# Designing a minibinder against the phosphatase YihX

The target was alpha-D-glucose-1-phosphate phosphatase YihX from Acidobacteriota.

Target sequence: MQAAKALDESVLDNEDMTPRPSVLLFDLGGVLVDFSGVEDLRPLLPEVLDDEALLARWAACPHSLAYGAGQLTTDEFVPLFLRDWRIALEPAVFRTAWQGWVRGWLPGAAALIQELRPQYRLAALSNSNAAHWEQLARLGMLDAFDLALGSHELGVRKPDPDIYRQALRRLAVPAAEVSFFDDSAANVDAARGLGLQAVQVDGPDAVRRHLEAATLI

Starting binder sequence: MSEAFEILNRYVRRYDESGGRFPEEIFDEFLDAVADFKSPTAAVLIDLLERYIANGGARAQAR

Predicted complex (target, then binder):
Amino acid sequence: MQAAKALDESVLDNEDMTPRPSVLLFDLGGVLVDFSGVEDLRPLLPEVLDDEALLARWAACPHSLAYGAGQLTTDEFVPLFLRDWRIALEPAVFRTAWQGWVRGWLPGAAALIQELRPQYRLAALSNSNAAHWEQLARLGMLDAFDLALGSHELGVRKPDPDIYRQALRRLAVPAAEVSFFDDSAANVDAARGLGLQAVQVDGPDAVRRHLEAATLI
Amino acid sequence: MSEAFEILNRYVRRYDESGGRFPEEIFDEFLDAVADFKSPTAAVLIDLLERYIANGGARAQAR
């Protein structure tokens, strides 16, 4: 008994213990979904901002943060955003434009999802908002996933650790069985801190290459 | 850009006041009104108005 146990442990090189995931958990924007936010926002602004300045202003916008955490309805968010950003559009026109930021799947995403569905549970975890989520649903894109979770529904955004804890509770599997794909280093680092197998990727091709390299497809 | 959006907002209001019955002549009038803006401004305005009409305008929002 002791000798057999000791032999098994010494013979098996078990320190290569990345478990095969049972769940693939995807960010949407920049990973599977074509969001055109910066491209569509810039021409609406009264002044020219480069990409870095625009993204920094977006990330610091309290109304966008609150809306993405489900603290504002779309009807509350839009007038506040238009005022603070000095966008001279009617609220209904802006709301229509905002929903159009969701353009569809990135090239290769639909084919990748179709290949993965027979082999894995597919889930989504996205920093989103009510209007974009409605558009994703209208386009049938949320149906690609066994579970699709938006920050506005969970009340908290990536990289807050609580969003990952909520996602794991809904998935009902250990963190080590979840491969998480996101284009943000901060989101990936936070997920790793909770034990998810997190990988920074940009687009569906990078997801595919990772899965191939790991012999998961 | 302020002047461009004032023109757009005028035609959005006209669309809504028409009850969603936007004559071709009024859309052509809009195209003429925005024709002289530098690229990409005219294209942005046209896209915004076309999307607004396609989604049903204020009646879709008010219901």

All structures and outcomes here came from a structure prediction model rather than measurement, and real binding may differ.

## Round 1: Leucine in place of Arg13

With leucine in place of the binder's Arg13, predicted binding was about the same. The arginine, on helix 1, had formed a salt bridge with the target's Glu90, whereas leucine made no lasting contact. The bridge apparently contributed little, as is common for charge pairs exposed to water. Arg13 stayed.

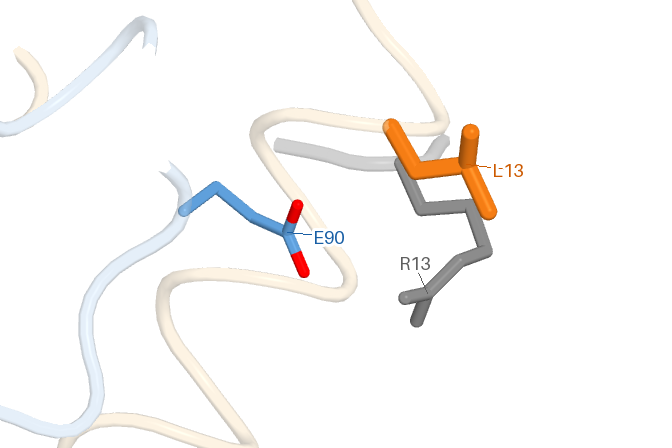
Leucine in place of Arg13 near Glu90, with the old side chain gray, the new one orange and the target's residues blue. These views use one predicted model apiece and draw its polar contacts as dashes; the text goes by what most predictions agree on, which may be fewer bonds.

## Round 2: Proline in place of Leu48

Once proline replaced Leu48, the binder was predicted to hold the target more loosely. Leu48, on helix 3, had rested against the target's Leu89, and the variant could not be placed reliably. Proline lacks the backbone amide hydrogen that a helix needs, so it may have distorted the helix while also removing a hydrophobic contact. Leucine was retained.

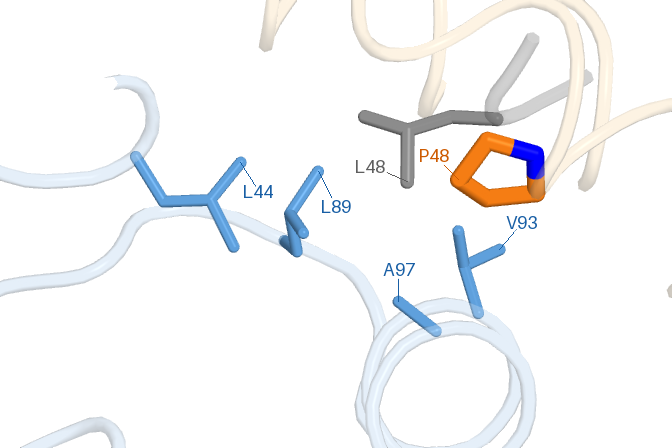
Proline in place of Leu48, with the target's Leu44, Leu89, Val93 and Ala97.

## Round 3: Glutamine in place of Asn9

With glutamine in place of Asn9, the modelled grip was looser than before. Asn9, on helix 1, had hydrogen-bonded to the backbone of the target's Ala88 and lain against Glu90. The variant's binding position was uncertain. Glutamine carries the same amide one carbon farther out, which suggests that reach mattered here. Asn9 remained.

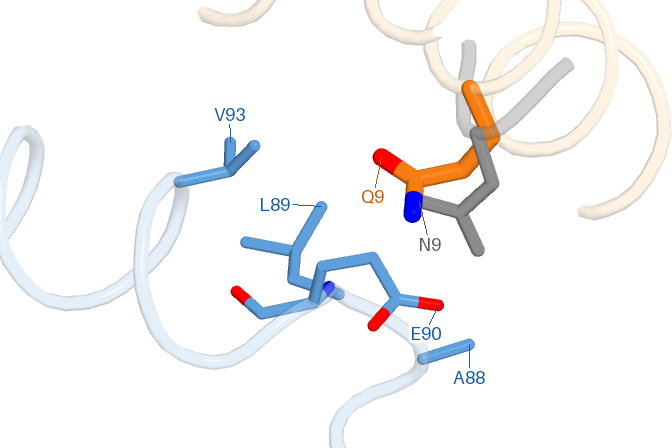
Glutamine in place of Asn9, with the target's Ala88, Leu89, Glu90 and Val93.

## Round 4: Tyrosine in place of Gln61

Swapping in tyrosine for Gln61 gave a stronger predicted binder. From its loop near the binder's C-terminus, glutamine had touched only the target's Ala92. Tyrosine kept that contact, lay against Arg95, and hydrogen-bonded to Gln99 and to Thr96, including its backbone. A broad ring tipped with a hydroxyl seemed to suit this partly polar helix surface. The variant became the best design so far.

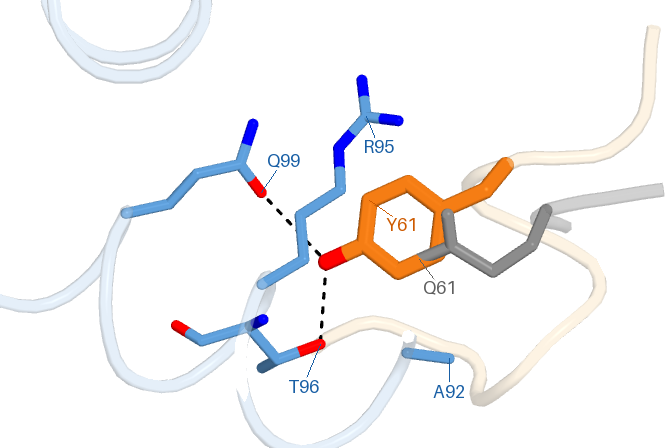
Tyrosine in place of Gln61, with the target's Ala92, Arg95, Thr96 and Gln99.

## Round 5: Lysine in place of Arg13

Lysine in place of Arg13 had a roughly neutral influence on predicted binding. Although it kept the positive charge, it did not maintain the salt bridge to the target's Glu90. As with leucine, losing the bridge seemed to cost little. The substitution was not kept.

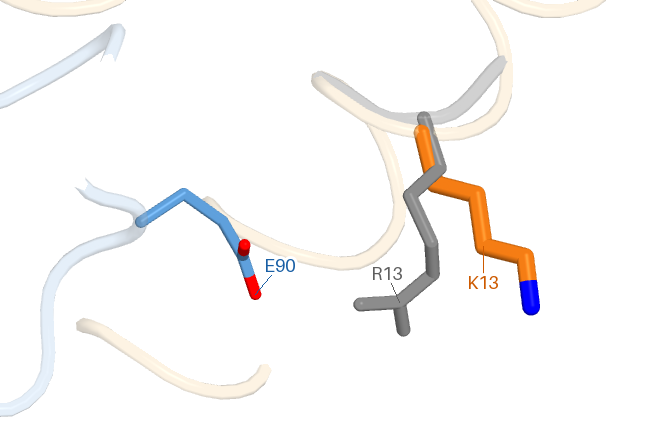
Lysine in place of Arg13, with the target's Glu90.

## Round 6: Valine in place of Leu8, histidine in place of Tyr52

Relative to the best design so far, valine in place of Leu8 and histidine in place of Tyr52 made the predicted interaction weaker. Leu8, on helix 1, had only grazed the target's Leu89 and Val93, while Tyr52, on helix 3, had covered Ala92 and Val93. No dependable arrangement emerged for the variant. Both new side chains were smaller and may have left this nonpolar patch poorly covered, but their effects could not be separated. Neither was kept.

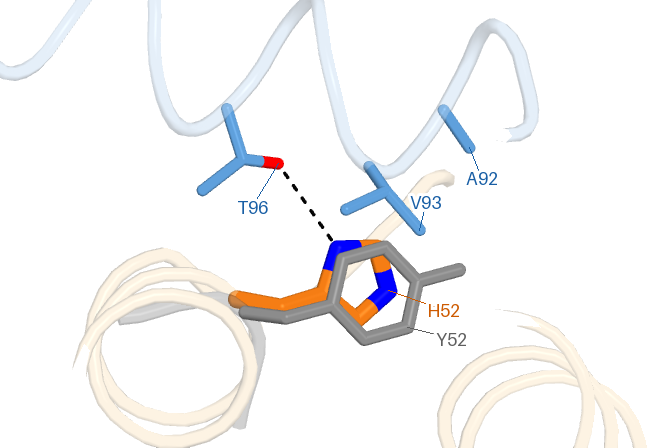
Histidine in place of Tyr52, with the target's Ala92, Val93 and Thr96.

## Round 7: Isoleucine in place of Leu8

With isoleucine in place of Leu8, predicted binding was weaker. Isoleucine brushed the target's Leu89 and Val93 just as leucine had, but other contacts moved. The binder's Asn9 gained contacts with Leu89 and the Glu90 backbone, and Leu48 shifted from Leu89 to Thr96. Meanwhile the binder's Asn55 lost touch with Thr96, and Tyr61 lost its bond to that residue's backbone.

Isoleucine, like valine, branches close to the backbone, which may have altered how the binder's helices sat together. Leu8 stayed.

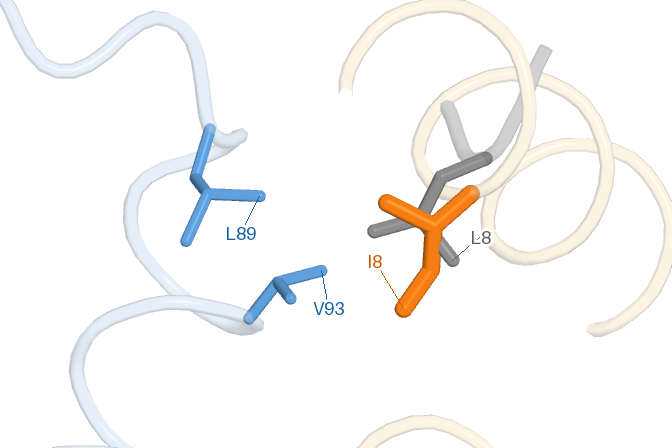
Isoleucine in place of Leu8, with the target's Leu89 and Val93.

## Round 8: Methionine in place of Phe5, tyrosine in place of Val44

Once methionine replaced Phe5 and tyrosine replaced Val44, the binder was expected to bind much as before. On helix 1, methionine met the same target residues as phenylalanine: Leu44, Ala88 and Leu89. On helix 3, tyrosine kept valine's contact with the target's Pro43 and added Leu44.

Elsewhere, the binder's Asn9 traded packing against Glu90 for a bond to its backbone, Leu48 moved from Leu89 to Thr96 and Ala97, and Asn55 left Thr96. Gains and losses may have cancelled, and the pair was not adopted.

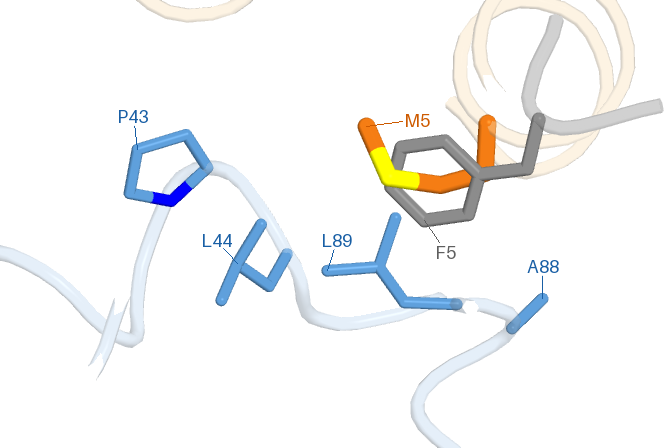
Methionine in place of Phe5, with the target's Pro43, Leu44, Ala88 and Leu89.

## Round 9: Methionine in place of Phe5, isoleucine in place of Tyr61

With methionine in place of Phe5 and isoleucine in place of Tyr61, the predicted grip was looser. The model found no trustworthy placement in which to trace contacts. Isoleucine could not supply tyrosine's hydrogen bonds to the target's Thr96 and Gln99, and methionine had been tolerated in round 8. Position 61 was therefore the likelier cause, though this pairing did not isolate it. Both substitutions were dropped.

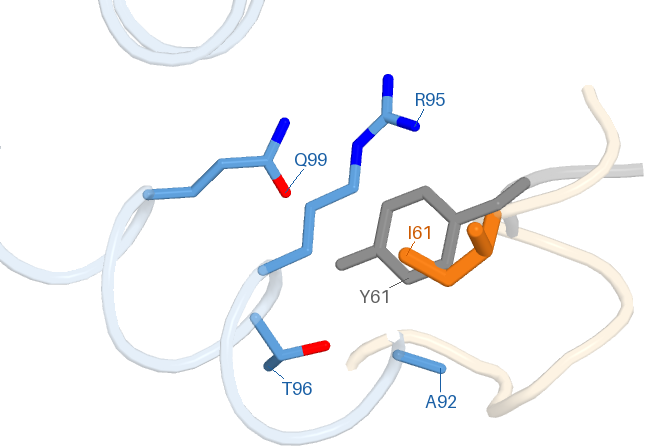
Isoleucine in place of Tyr61, with the target's Ala92, Arg95, Thr96 and Gln99.

## Round 10: Isoleucine in place of Leu48

Swapping in isoleucine for Leu48 gave a weaker predicted binder. Leucine had nestled against the target's Leu44 and Leu89, while the variant's placement was unreliable. The two side chains match in size and are both hydrophobic, so shape or leucine's greater preference for helices probably mattered, in keeping with the proline result. Leu48 remained.

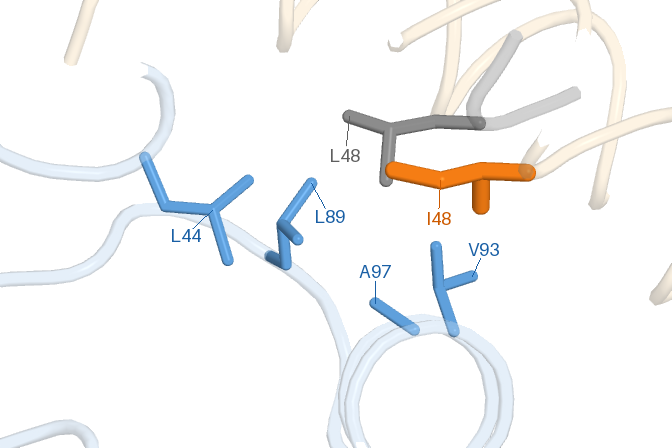
Isoleucine in place of Leu48, with the target's Leu44, Leu89, Val93 and Ala97.

## Round 11: Leucine in place of Phe5, tyrosine in place of Val44

Together, leucine in place of Phe5 and tyrosine in place of Val44 strongly favored predicted binding. Leu5 kept the target's Leu44 and Leu89 but gave up Ala88, which the binder's Met1 now touched. Tyr44 spread across the target's Asp40, Pro43 and Leu44, and the binder's Thr41 also reached Pro43. Leu48 moved from Leu89 to Thr96, while Asn9 stopped packing against Glu90 and Asn55 against Thr96.

This variant differed from that of round 8 only at position 5, so leucine outperformed methionine when Tyr44 was present. Its compact shape may have let the tyrosine settle more fully onto the target. Both substitutions were carried forward.

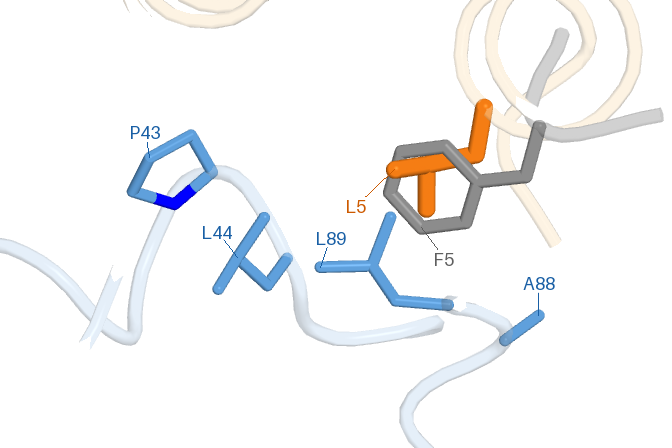
Leucine in place of Phe5, with the target's Pro43, Leu44, Ala88 and Leu89.

## Round 12: Aspartate in place of Asn9, glutamine in place of Arg13

Relative to the best design so far, aspartate in place of Asn9 and glutamine in place of Arg13 made the predicted interaction far weaker. Asn9 had bonded to the target's Ala88 backbone and Arg13 had paired with Glu90, but the variant had no well-defined position on the target.

Aspartate cannot normally donate a hydrogen bond, and it would bring negative charge near Glu90 just as the arginine's positive charge disappeared. Since Arg13 had been replaceable earlier, aspartate was the more plausible cause, though it was not tested alone. Neither was kept.

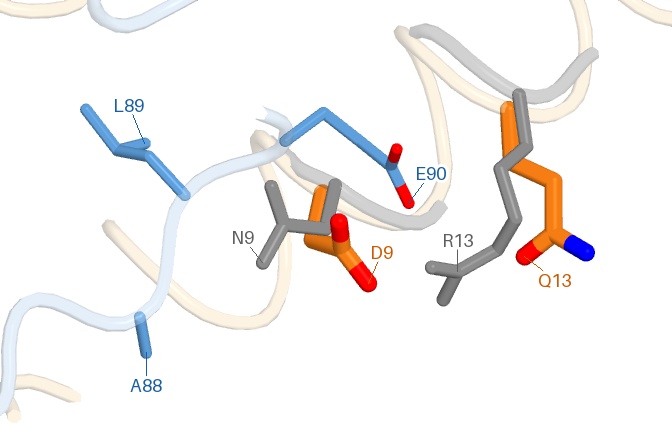
Aspartate in place of Asn9 and glutamine in place of Arg13, with the target's Ala88, Leu89 and Glu90.

## Round 13: Glutamine in place of Thr41, methionine in place of Asn55

With glutamine in place of Thr41 and methionine in place of Asn55, both on helix 3, predicted binding was stronger. Gln41 kept threonine's contact with the target's Pro43 and added a hydrogen bond to its backbone. Asn55 had only skimmed the target's Thr96 and Gln99, whereas Met55 lay against Arg138, whose long side chain offers some nonpolar surface.

The binder's Tyr61 lost a contact with Gln99. Longer reach at either substituted position could have outweighed that loss, and both substitutions were carried forward.

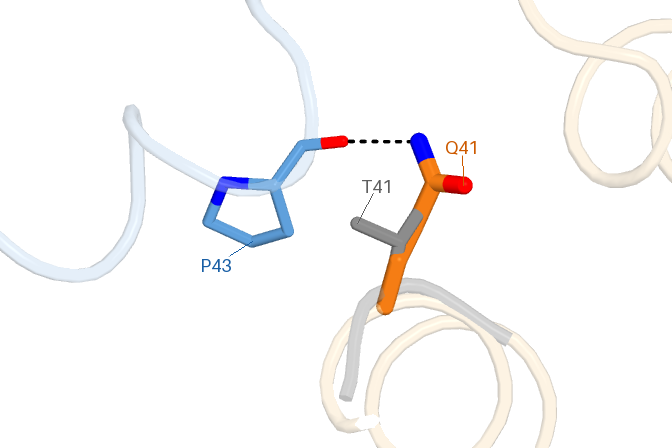
Glutamine in place of Thr41, with the target's Pro43.

## Round 14: Phenylalanine in place of Leu5, glutamate in place of Arg51

Once phenylalanine replaced Leu5 and glutamate replaced Arg51, the binder was predicted to bind far more loosely. Phe5 touched the target's Leu44 and Ala88 instead of Leu89. The binder's Met1 lost Ala88 and Tyr44 lost Asp40, although Asn9 regained Glu90.

On helix 3, Arg51 had hydrogen-bonded to the target's Thr96 backbone despite lying near the positively charged Arg103. Glutamate removed that like-charge pairing but merely rested against Thr96. Crowding by the ring, loss of the hydrogen bond, or both may have been responsible. The pair was discarded.

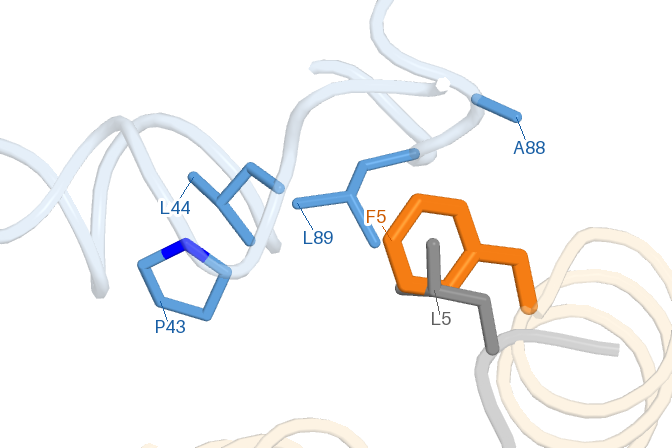
Phenylalanine in place of Leu5, with the target's Pro43, Leu44, Ala88 and Leu89.

## Round 15: Histidine in place of Leu45, phenylalanine in place of Tyr52

With histidine in place of Leu45 and phenylalanine in place of Tyr52, the modelled grip was much looser. On helix 3, Leu45 had scarcely reached the target's Leu44, and histidine lay against Pro43 instead. Phe52 covered the target's Ala92, Val93 and Thr96 just as tyrosine had. These contacts did not explain so large a loss, and neither substitution was kept.

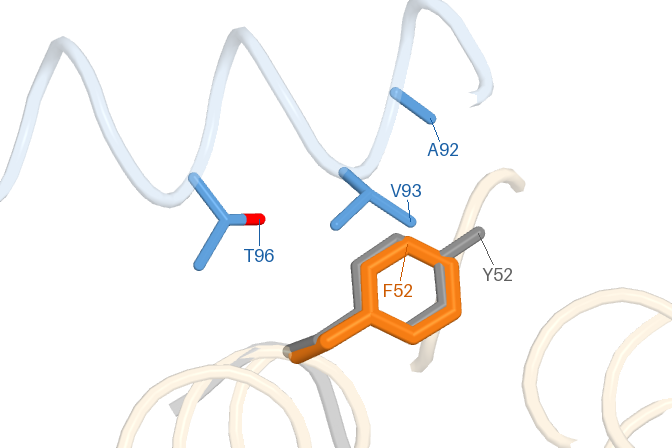
Phenylalanine in place of Tyr52, with the target's Ala92, Val93 and Thr96.

## The final design

The best design overall came from round 13. It carried Leu5, Gln41, Tyr44, Met55 and Tyr61, had a confidently modelled interface, and was predicted to bind far better than the starting design.

Final binder sequence: MSEALEILNRYVRRYDESGGRFPEEIFDEFLDAVADFKSPQAAYLIDLLERYIAMGGARAYAR

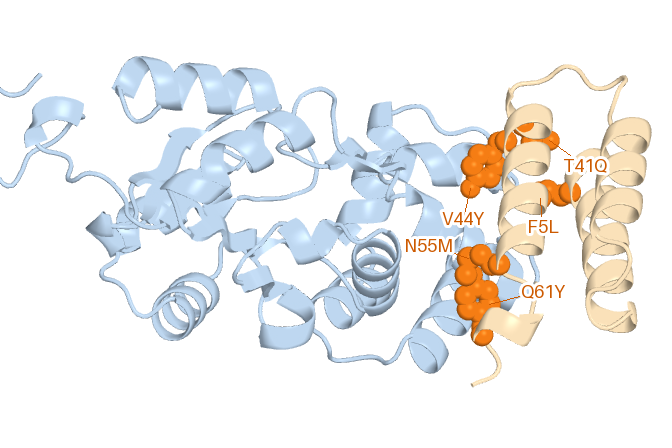
The final complex, with the target pale blue, the binder pale orange and the side chains that differ from the start as orange spheres.

## What this target wants from a binder

The predictions favored hydrophobic side chains of particular shapes against the target's loop at Ala88 and Leu89 and the helix that follows. In the binder, Leu5 met Leu89, Met1 met Ala88 and Val12 met Val93. Leu48 and Tyr52 together covered Ala92, Val93, Thr96 and Ala97.

Around that center, the predictions favored neutral amides able to reach the target's backbone: the binder's Asn9 at Ala88 and Gln41 at Pro43. They also favored long or aromatic side chains, with Tyr44 over the target's Asp40, Pro43 and Leu44, Met55 against Arg138, and Tyr61 against Ala92 and Arg95 while bonding to Thr96. Of the adopted substitutions, only Tyr61 was tested alone. The binder's Arg51 also bonded to Thr96, while the salt bridge from position 13 appeared dispensable.

The predictions argued against proline at binder position 48, isoleucine at 8 or 48, and glutamine at 9. With less certainty, because they came in pairs, they also disfavored aspartate at 9, glutamate at 51, histidine at 45, a return to phenylalanine at 5, and replacing either Tyr52 or Tyr61.